Reading a minibinder interface through its replacements

The target is a Paenibacillus protein containing a regulator of ribonuclease activity B domain: MTKYLLIVCLLSLLIGCNNTKENQSVVNVTNNKMILEQYFYSSNEEDLRELSERLKKDGYGINDFKSYELRGETEWYFYSSKEVTEDEINQEDIKSENYAKEYNVGYDGHGFPLE

The starting binder, 65 residues long, is: QRYIFVGSGEAAVASLAQLAKTGSLEEVREFAKQEIEYYKSRLSPEELLKLIDELEEIVRAKEAQ

Folding the sequences together gives this model.
Amino acid sequence: MTKYLLIVCLLSLLIGCNNTKENQSVVNVTNNKMILEQYFYSSNEEDLRELSERLKKDGYGINDFKSYELRGETEWYFYSSKEVTEDEINQEDIKSENYAKEYNVGYDGHGFPLE
Amino acid sequence: QRYIFVGSGEAAVASLAQLAKTGSLEEVREFAKQEIEYYKSRLSPEELLKLIDELEEIVRAKEAQ
């Protein structure tokens, strides 16, 4: 339904740590596990498939390996998936930039299921 | 349920292209509008113009059907 809800929630989590010292013991310290999806793309299907196989070996799920046409050119993509905690997201972004560089494909960020 | 992607909008273009295969023109237009609104404050002007151009190409192709 509302595609932006998780982003607002993530920003709230970053801000929601209240430094009221007396209540520190009940401050919400939630290591919520979430399914992180990451988007990879290329005009070269073979390069992208090679990355997808590497990611499977490294423990990622692979979803929606598909293509679409734009102005007569074909673009291939897939989503990887992995269960993470909030504090692992930045590390995963860095890893995915490195995966994309290694395989000469594009990486265009991450997202989450809304429920 | 819809996923939210934080990036430069490549996933949004792909999602709209897939929606255009099975969805109505109204759904395609609404999706494109929502994506543009989301990215307006998140992308550089150059990135945003590219995204708008690609999303509108998919909308125009759908309108021609």

The binder's opening loop runs along target residues D108 to P113. Its first helix lies on strands bearing target tyrosines Y39, Y41, Y68 and Y77, and its third helix meets target L70 and R71.

Nothing here has been made or tested; all structures and binding effects are computed. Each variant carries replacements in the binder and is compared with the parent, the best design so far.

Binder F5 lies against target E37, Y39, Y79, H110 and G111, and V13 against target Y68. Is F5->T + V13->F expected to increase affinity? No; a large decrease is expected, and no reliable bound arrangement emerges. Losing a broad ring or crowding Y68 could each be responsible.

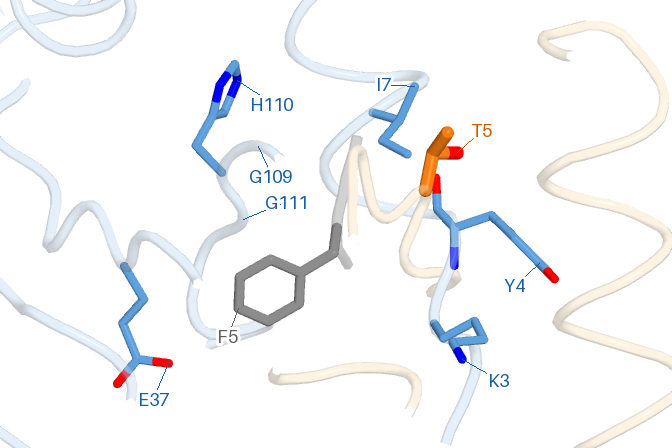
F5->T near target E37, H110 and G111, with the old side chain gray, the new one orange and target residues blue. Each close-up shows one of several predicted models, with close polar atoms joined by dashes; the description keeps to bonds found in a majority of the models.

Binder R2 grazes target M1 and F112 to L114, while A11 rests on target Y39. Is R2->L + A11->M likely to harm binding? Yes, likely severely. M11 reaches target Y77 and D108 too, but the binder shifts and F5 leaves target H110 and G111. The longer side chain may push it out of place.

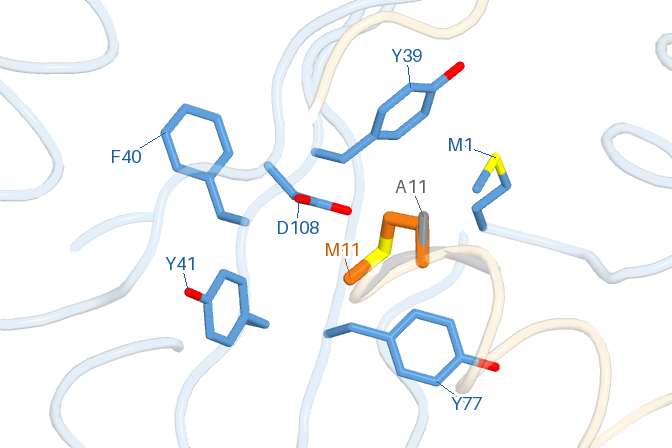
A11->M beside target Y39, Y77 and D108.

Binder I4 touches target K3 to L6, and F31 has no stable target contact. Does I4->F + F31->L sacrifice binding strength? No, predicted strength is preserved. Neither new residue holds the target steadily, so the contacts of I4 appear dispensable.

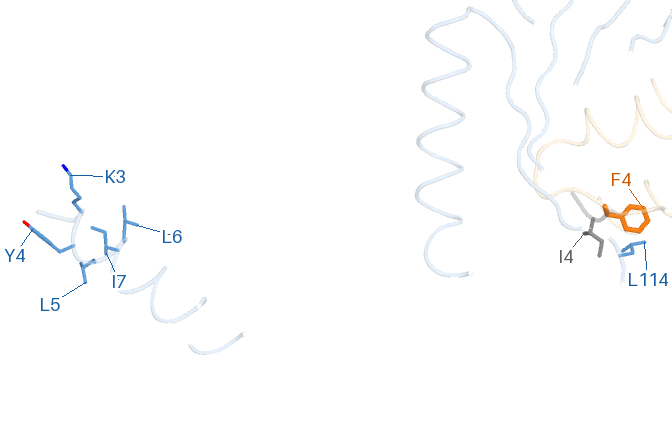
I4->F near target K3 to I7.

Is R2->G + F5->V, changing the binder's lightly touching arginine and its broadly packed ring, expected to raise affinity? No; a steep drop is expected. V5 only brushes target H110. Both variants with a small, branched residue here fare badly, suggesting that it cannot fill the space, though neither changes this position alone.

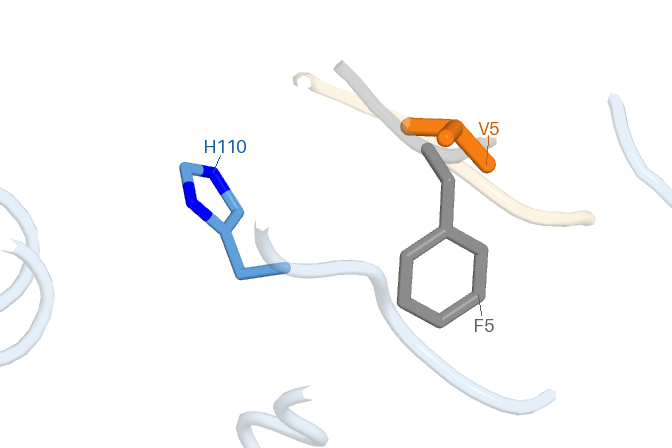
F5->V beside target H110.

Binder E10 sits against target Y39, Y41 and D108, with backbone hydrogen bonds to Y39 and D108; I4 meets the target's first residues. Is I4->V + E10->L likely to be harmful? Yes, likely very harmful, with no dependable placement of the binder. Since position 4 has tolerated change, suspicion falls on leucine, which offers nothing polar to these neighbors.

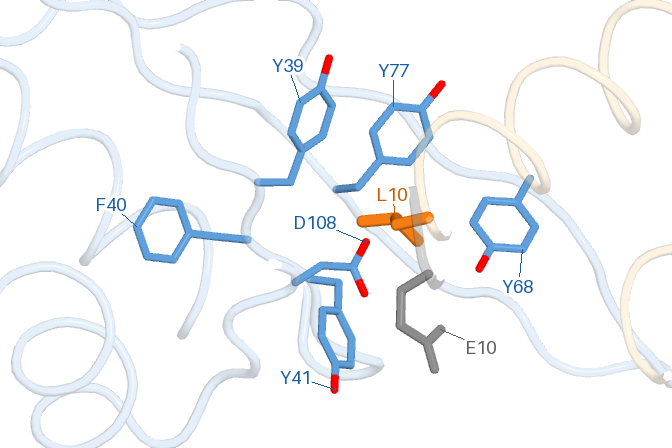
E10->L among target Y39, Y41 and D108.

Does I4->Y + Y38->I cost binding strength, given that binder I4 touches target K3 to L6 and binder Y38 has no lasting contact? No, modelled strength holds. The new tyrosine skims target H110 to F112 and I38 stays uninvolved, again suggesting latitude at position 4.

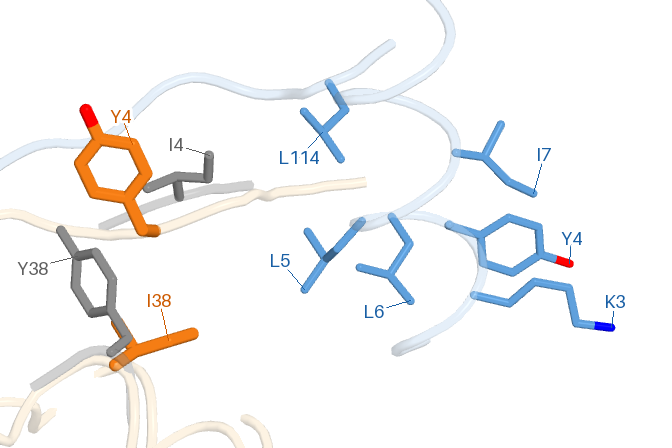
I4->Y + Y38->I, with target K3 to I7 and L114.

Binder Q1 brushes target M1, L114 and E115, and S8 hydrogen-bonds to target D108 through both backbone and side chain. Is Q1->K + S8->K expected to increase affinity? No; little change is expected. K1 settles against E115 and K8 keeps the backbone bond, so the serine hydroxyl seems unnecessary.

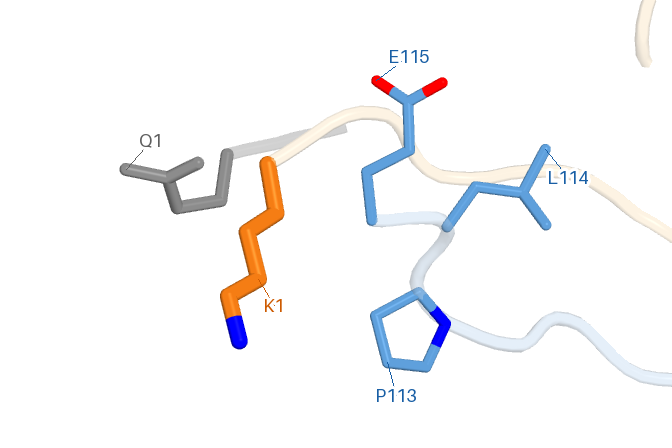
Q1->K near target P113, L114 and E115.

Binder F5 covers the target patch around Y39 and H110, while E10 lies on target Y39, Y41 and D108. Is F5->H + E10->K likely to harm binding? No, it is likely beneficial, and this variant becomes the parent. K10 keeps the old contacts and adds a salt bridge to target E75, whereas H5 makes only light contact. A positive charge plausibly suits a site flanked by two acids, though the credit cannot be divided. Broad packing at position 5 is apparently not essential in this pairing.

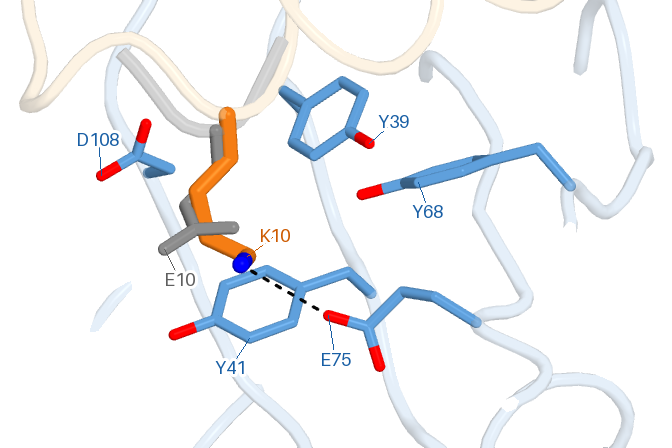
E10->K among target Y39, Y41, E75 and D108.

In this parent, binder R2 pairs backbone to backbone with target L114, and the backbone of G9 bonds to target D108. Does R2->Y + G9->M sacrifice binding strength? Yes, predicted strength falls sharply. Y2 loses steady contact and the binder moves. M9 keeps its bond, but S8 loses its backbone bond to D108, perhaps because this turn needs glycine's flexibility.

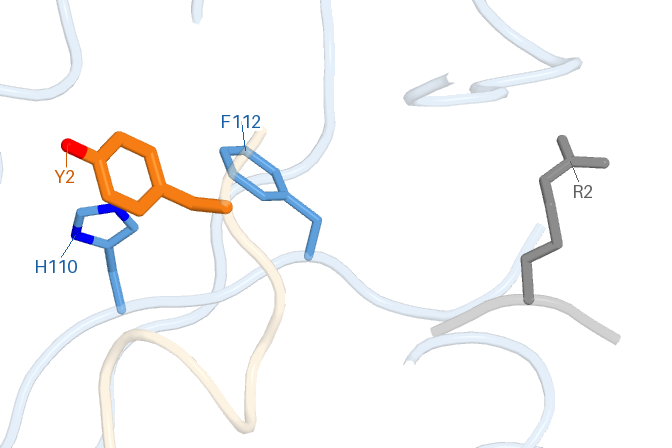
R2->Y near target H110 and F112.

Binder E54 leans on target L70, and A61 has no steady contact. Is E54->D + A61->E expected to improve affinity? No; it is expected to stay about level. D54 still touches L70 and forms a salt bridge with target R71, but binder E57 loses its own. One bridge seems simply to replace another.

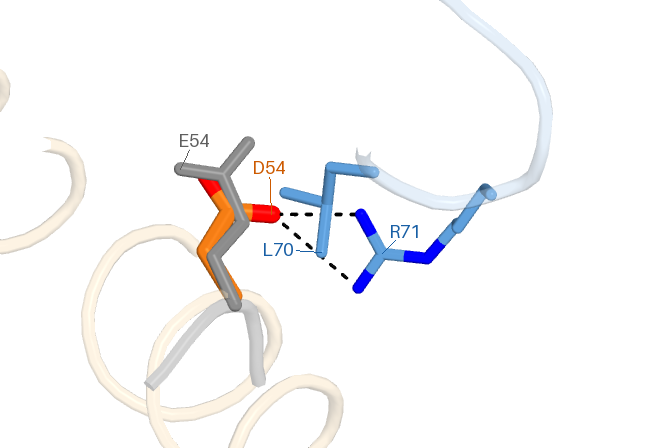
E54->D beside target L70 and R71.

Binder A11 now touches target Y39 and Y79, with R2 bonded to target L114. Is R2->K + A11->S likely to be harmful? No, likely neutral. The binder shifts and the L114 bond disappears, yet S11 retains both tyrosines, probably because serine is nearly as small as alanine.

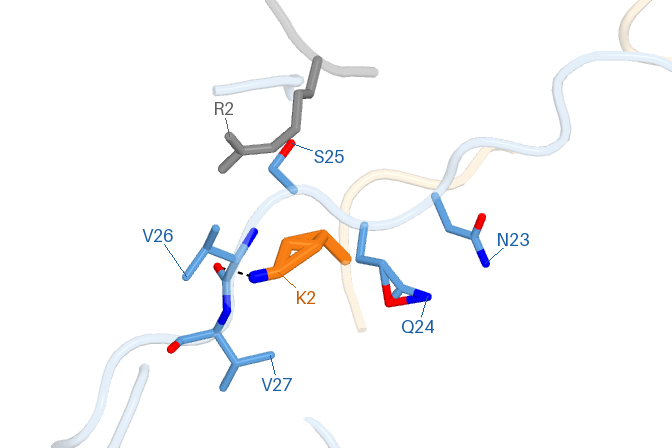
R2->K with target N23 to V27.

Binder S8 bonds to target D108, and A17 sits on target Y68. Does S8->Y + A17->D give up binding strength? Yes, a great deal, by prediction. Both contacts persist, but the binder shifts and its Q18 loses hydrogen bonds to target S67 and Y77. A bulky ring at the turn or a charge pressed against Y68 could be the cause.

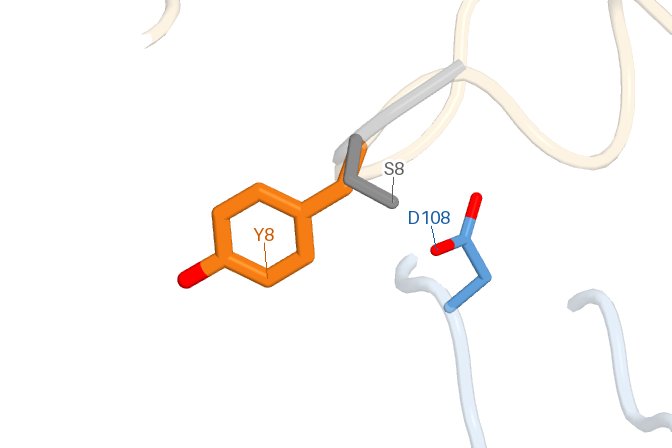
S8->Y beside target D108.

Binder Q1 scarcely reaches target E115, while A11 meets target Y39 and Y79. Is Q1->W + A11->K expected to increase affinity? No; a decrease is expected. W1 only grazes target L114, and K11 touches the same tyrosines as alanine. The contacts show no clear cause, but lysine may be too long here.

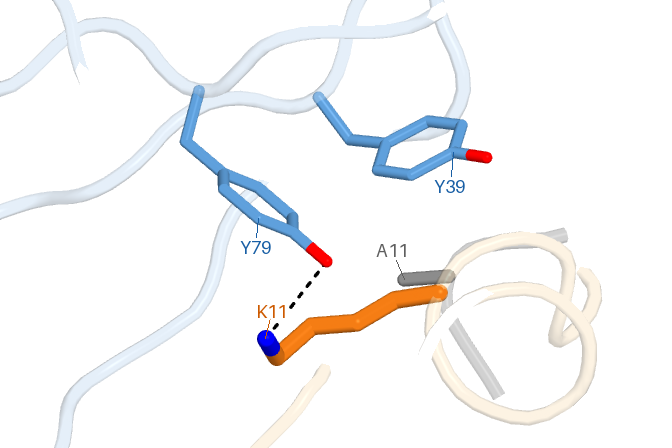
A11->K beside target Y39 and Y79.

Is R2->K + S8->Y, at the binder residues bonded to target L114 and D108, likely to hurt binding? Yes, likely badly. Y8 presses on D108 and keeps backbone bonding, but the binder moves and E57 loses its bridge to target R71. R2->K was tolerated earlier, which implicates the tyrosine. Since lysine was accepted at position 8 in the starting design, the rigid ring is a likelier problem than length.

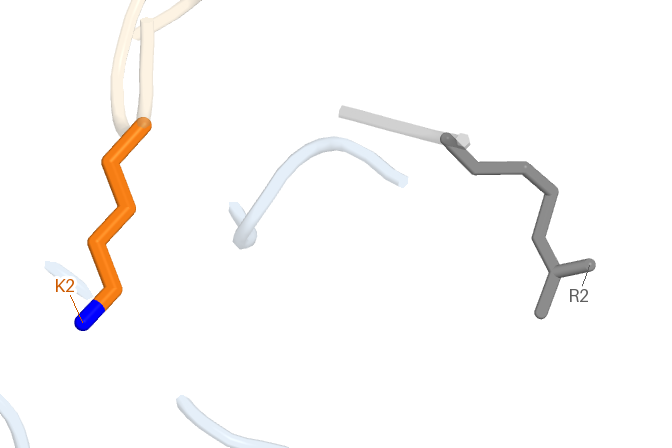
R2->K, with no target residue near enough to draw.

Binder K10 bridges to target E75 while lying on Y39, Y41 and D108, and Q1 is at the target's fringe. Does Q1->I + K10->H sacrifice binding strength? Yes, the predicted loss is large. I1 has no stable contact and the binder shifts. H10 hydrogen-bonds to E75, but the salt bridge and the backbone bond to Y39 are gone. Shorter and mostly uncharged, histidine is probably a poor substitute.

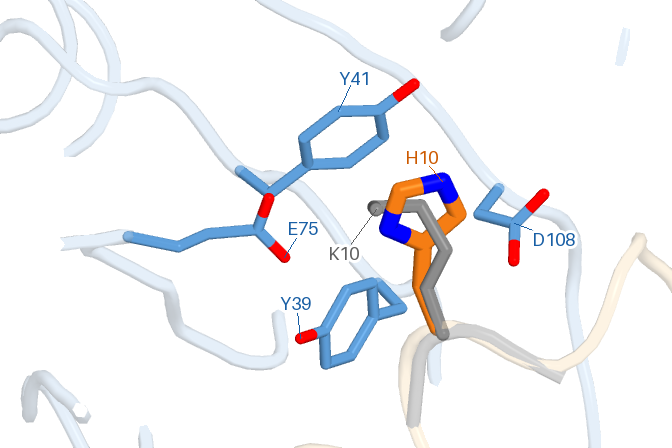
K10->H among target Y39, Y41, E75 and D108.

Binder A11 rests on target Y39 and Y79, and K21 just reaches target S67. Is A11->M + K21->H expected to raise affinity? No; lower affinity is expected. H21 loses contact, and M11 keeps both tyrosines as the binder shifts. Every variant with a long residue at position 11 has lost ground, which suggests limited room.

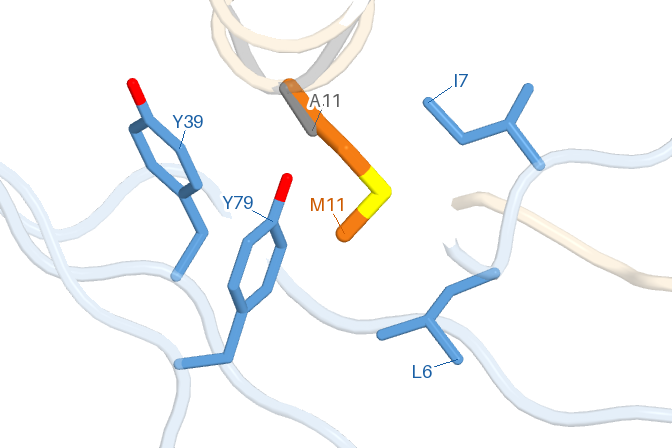
A11->M near target Y39 and Y79.

Binder Y3 lies along target F112 to L114, and E54 on target L70. Is Y3->E + E54->A likely to harm binding? Yes, harm is likely. Both new residues touch only lightly, and K10 loses its backbone bond to target Y39. E3 brings a negative charge near target E37 while A54 removes one near target R71, and either may contribute.

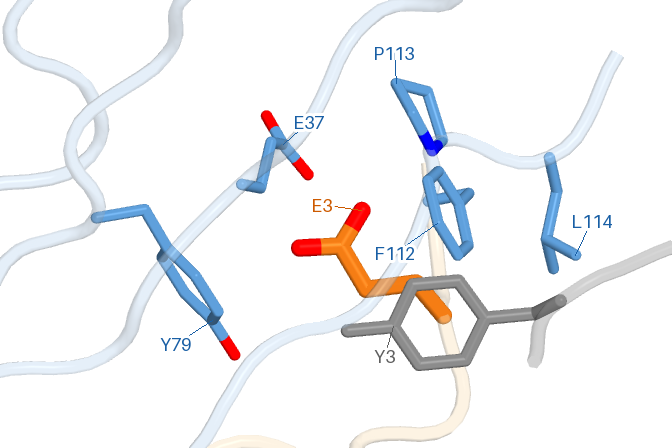
Y3->E near target E37, F112, P113 and L114.

Binder V13 touches target Y68, and A14 nestles among target Y39, Y68 and Y77. Does V13->S + A14->Y cost binding strength? Yes, the predicted cost is heavy, and no convincing complex forms in the model. A tyrosine probably cannot fit where alanine did, and serine removes a nonpolar contact as well.

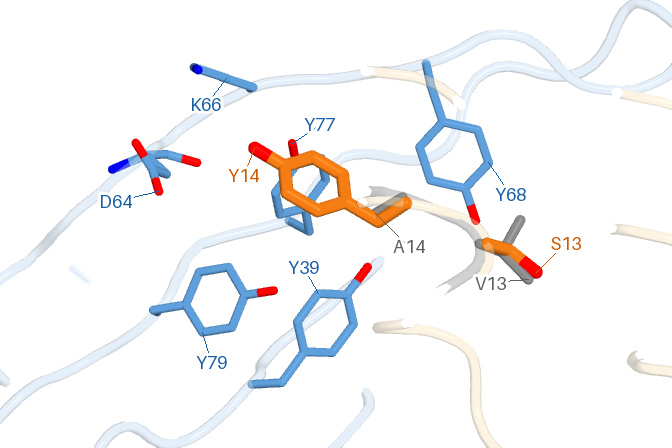
V13->S + A14->Y facing target Y39, Y68 and Y77.

Binder Y3 lies on target F112 to L114, and V6 rests on target H110, pairing with its backbone. Is Y3->S + V6->S expected to increase affinity? Yes, an increase is expected, and both replacements are kept. S3 hydrogen-bonds to target E37 and pairs with the backbone of F112. S6 adds hydrogen bonds to H110, binder H5 also pairs with that backbone, and I4 gains target E37 and Q38. Small polar side chains may let the loop lie closer, though neither is tried alone.

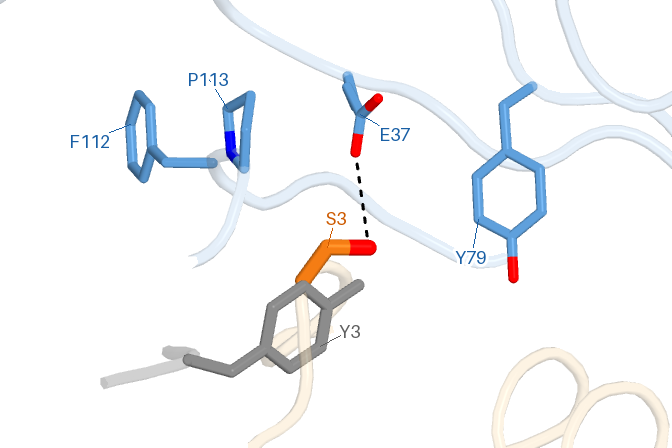
Y3->S near target E37, F112 and P113.

The best design overall carries Y3->S + F5->H + V6->S + E10->K, has a confidently modelled interface, and is predicted to bind better than the start: QRSIHSGSGKAAVASLAQLAKTGSLEEVREFAKQEIEYYKSRLSPEELLKLIDELEEIVRAKEAQ

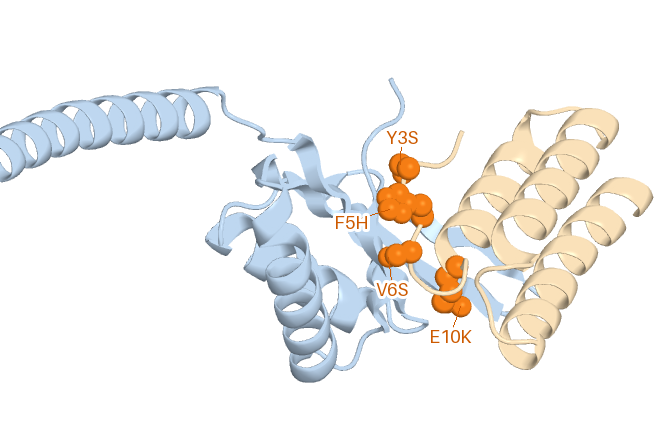
The final complex, with the target pale blue, the binder pale orange and the replaced side chains as orange spheres.

The predictions favor a binder whose opening loop hydrogen-bonds along target H110 to F112, with serines at positions 3 and 6 and histidine at 5, followed by S8 and G9 offering their backbone to target D108. At position 10 they favor lysine, which lies on target Y39 and Y41 and reaches E75.

Against the target's tyrosines, the favored helix face is compact: alanine or serine at 11, valine at 13 and alanine at 14 and 17, with Q18 bonding to target S67 and Y77. On the third helix, acidic residues at 53, 54 and 57 sit by target R71 and L70, and I58 adds a nonpolar contact with L70.

Since replacements always come in pairs, the warnings are inferences. The predictions disfavor threonine or valine at 5, tyrosine at 8, leucine or histidine at 10, and long side chains at 11. With less evidence, they also argue against glutamate at 3, bulk at 9, 13 or 14, and aspartate at 17.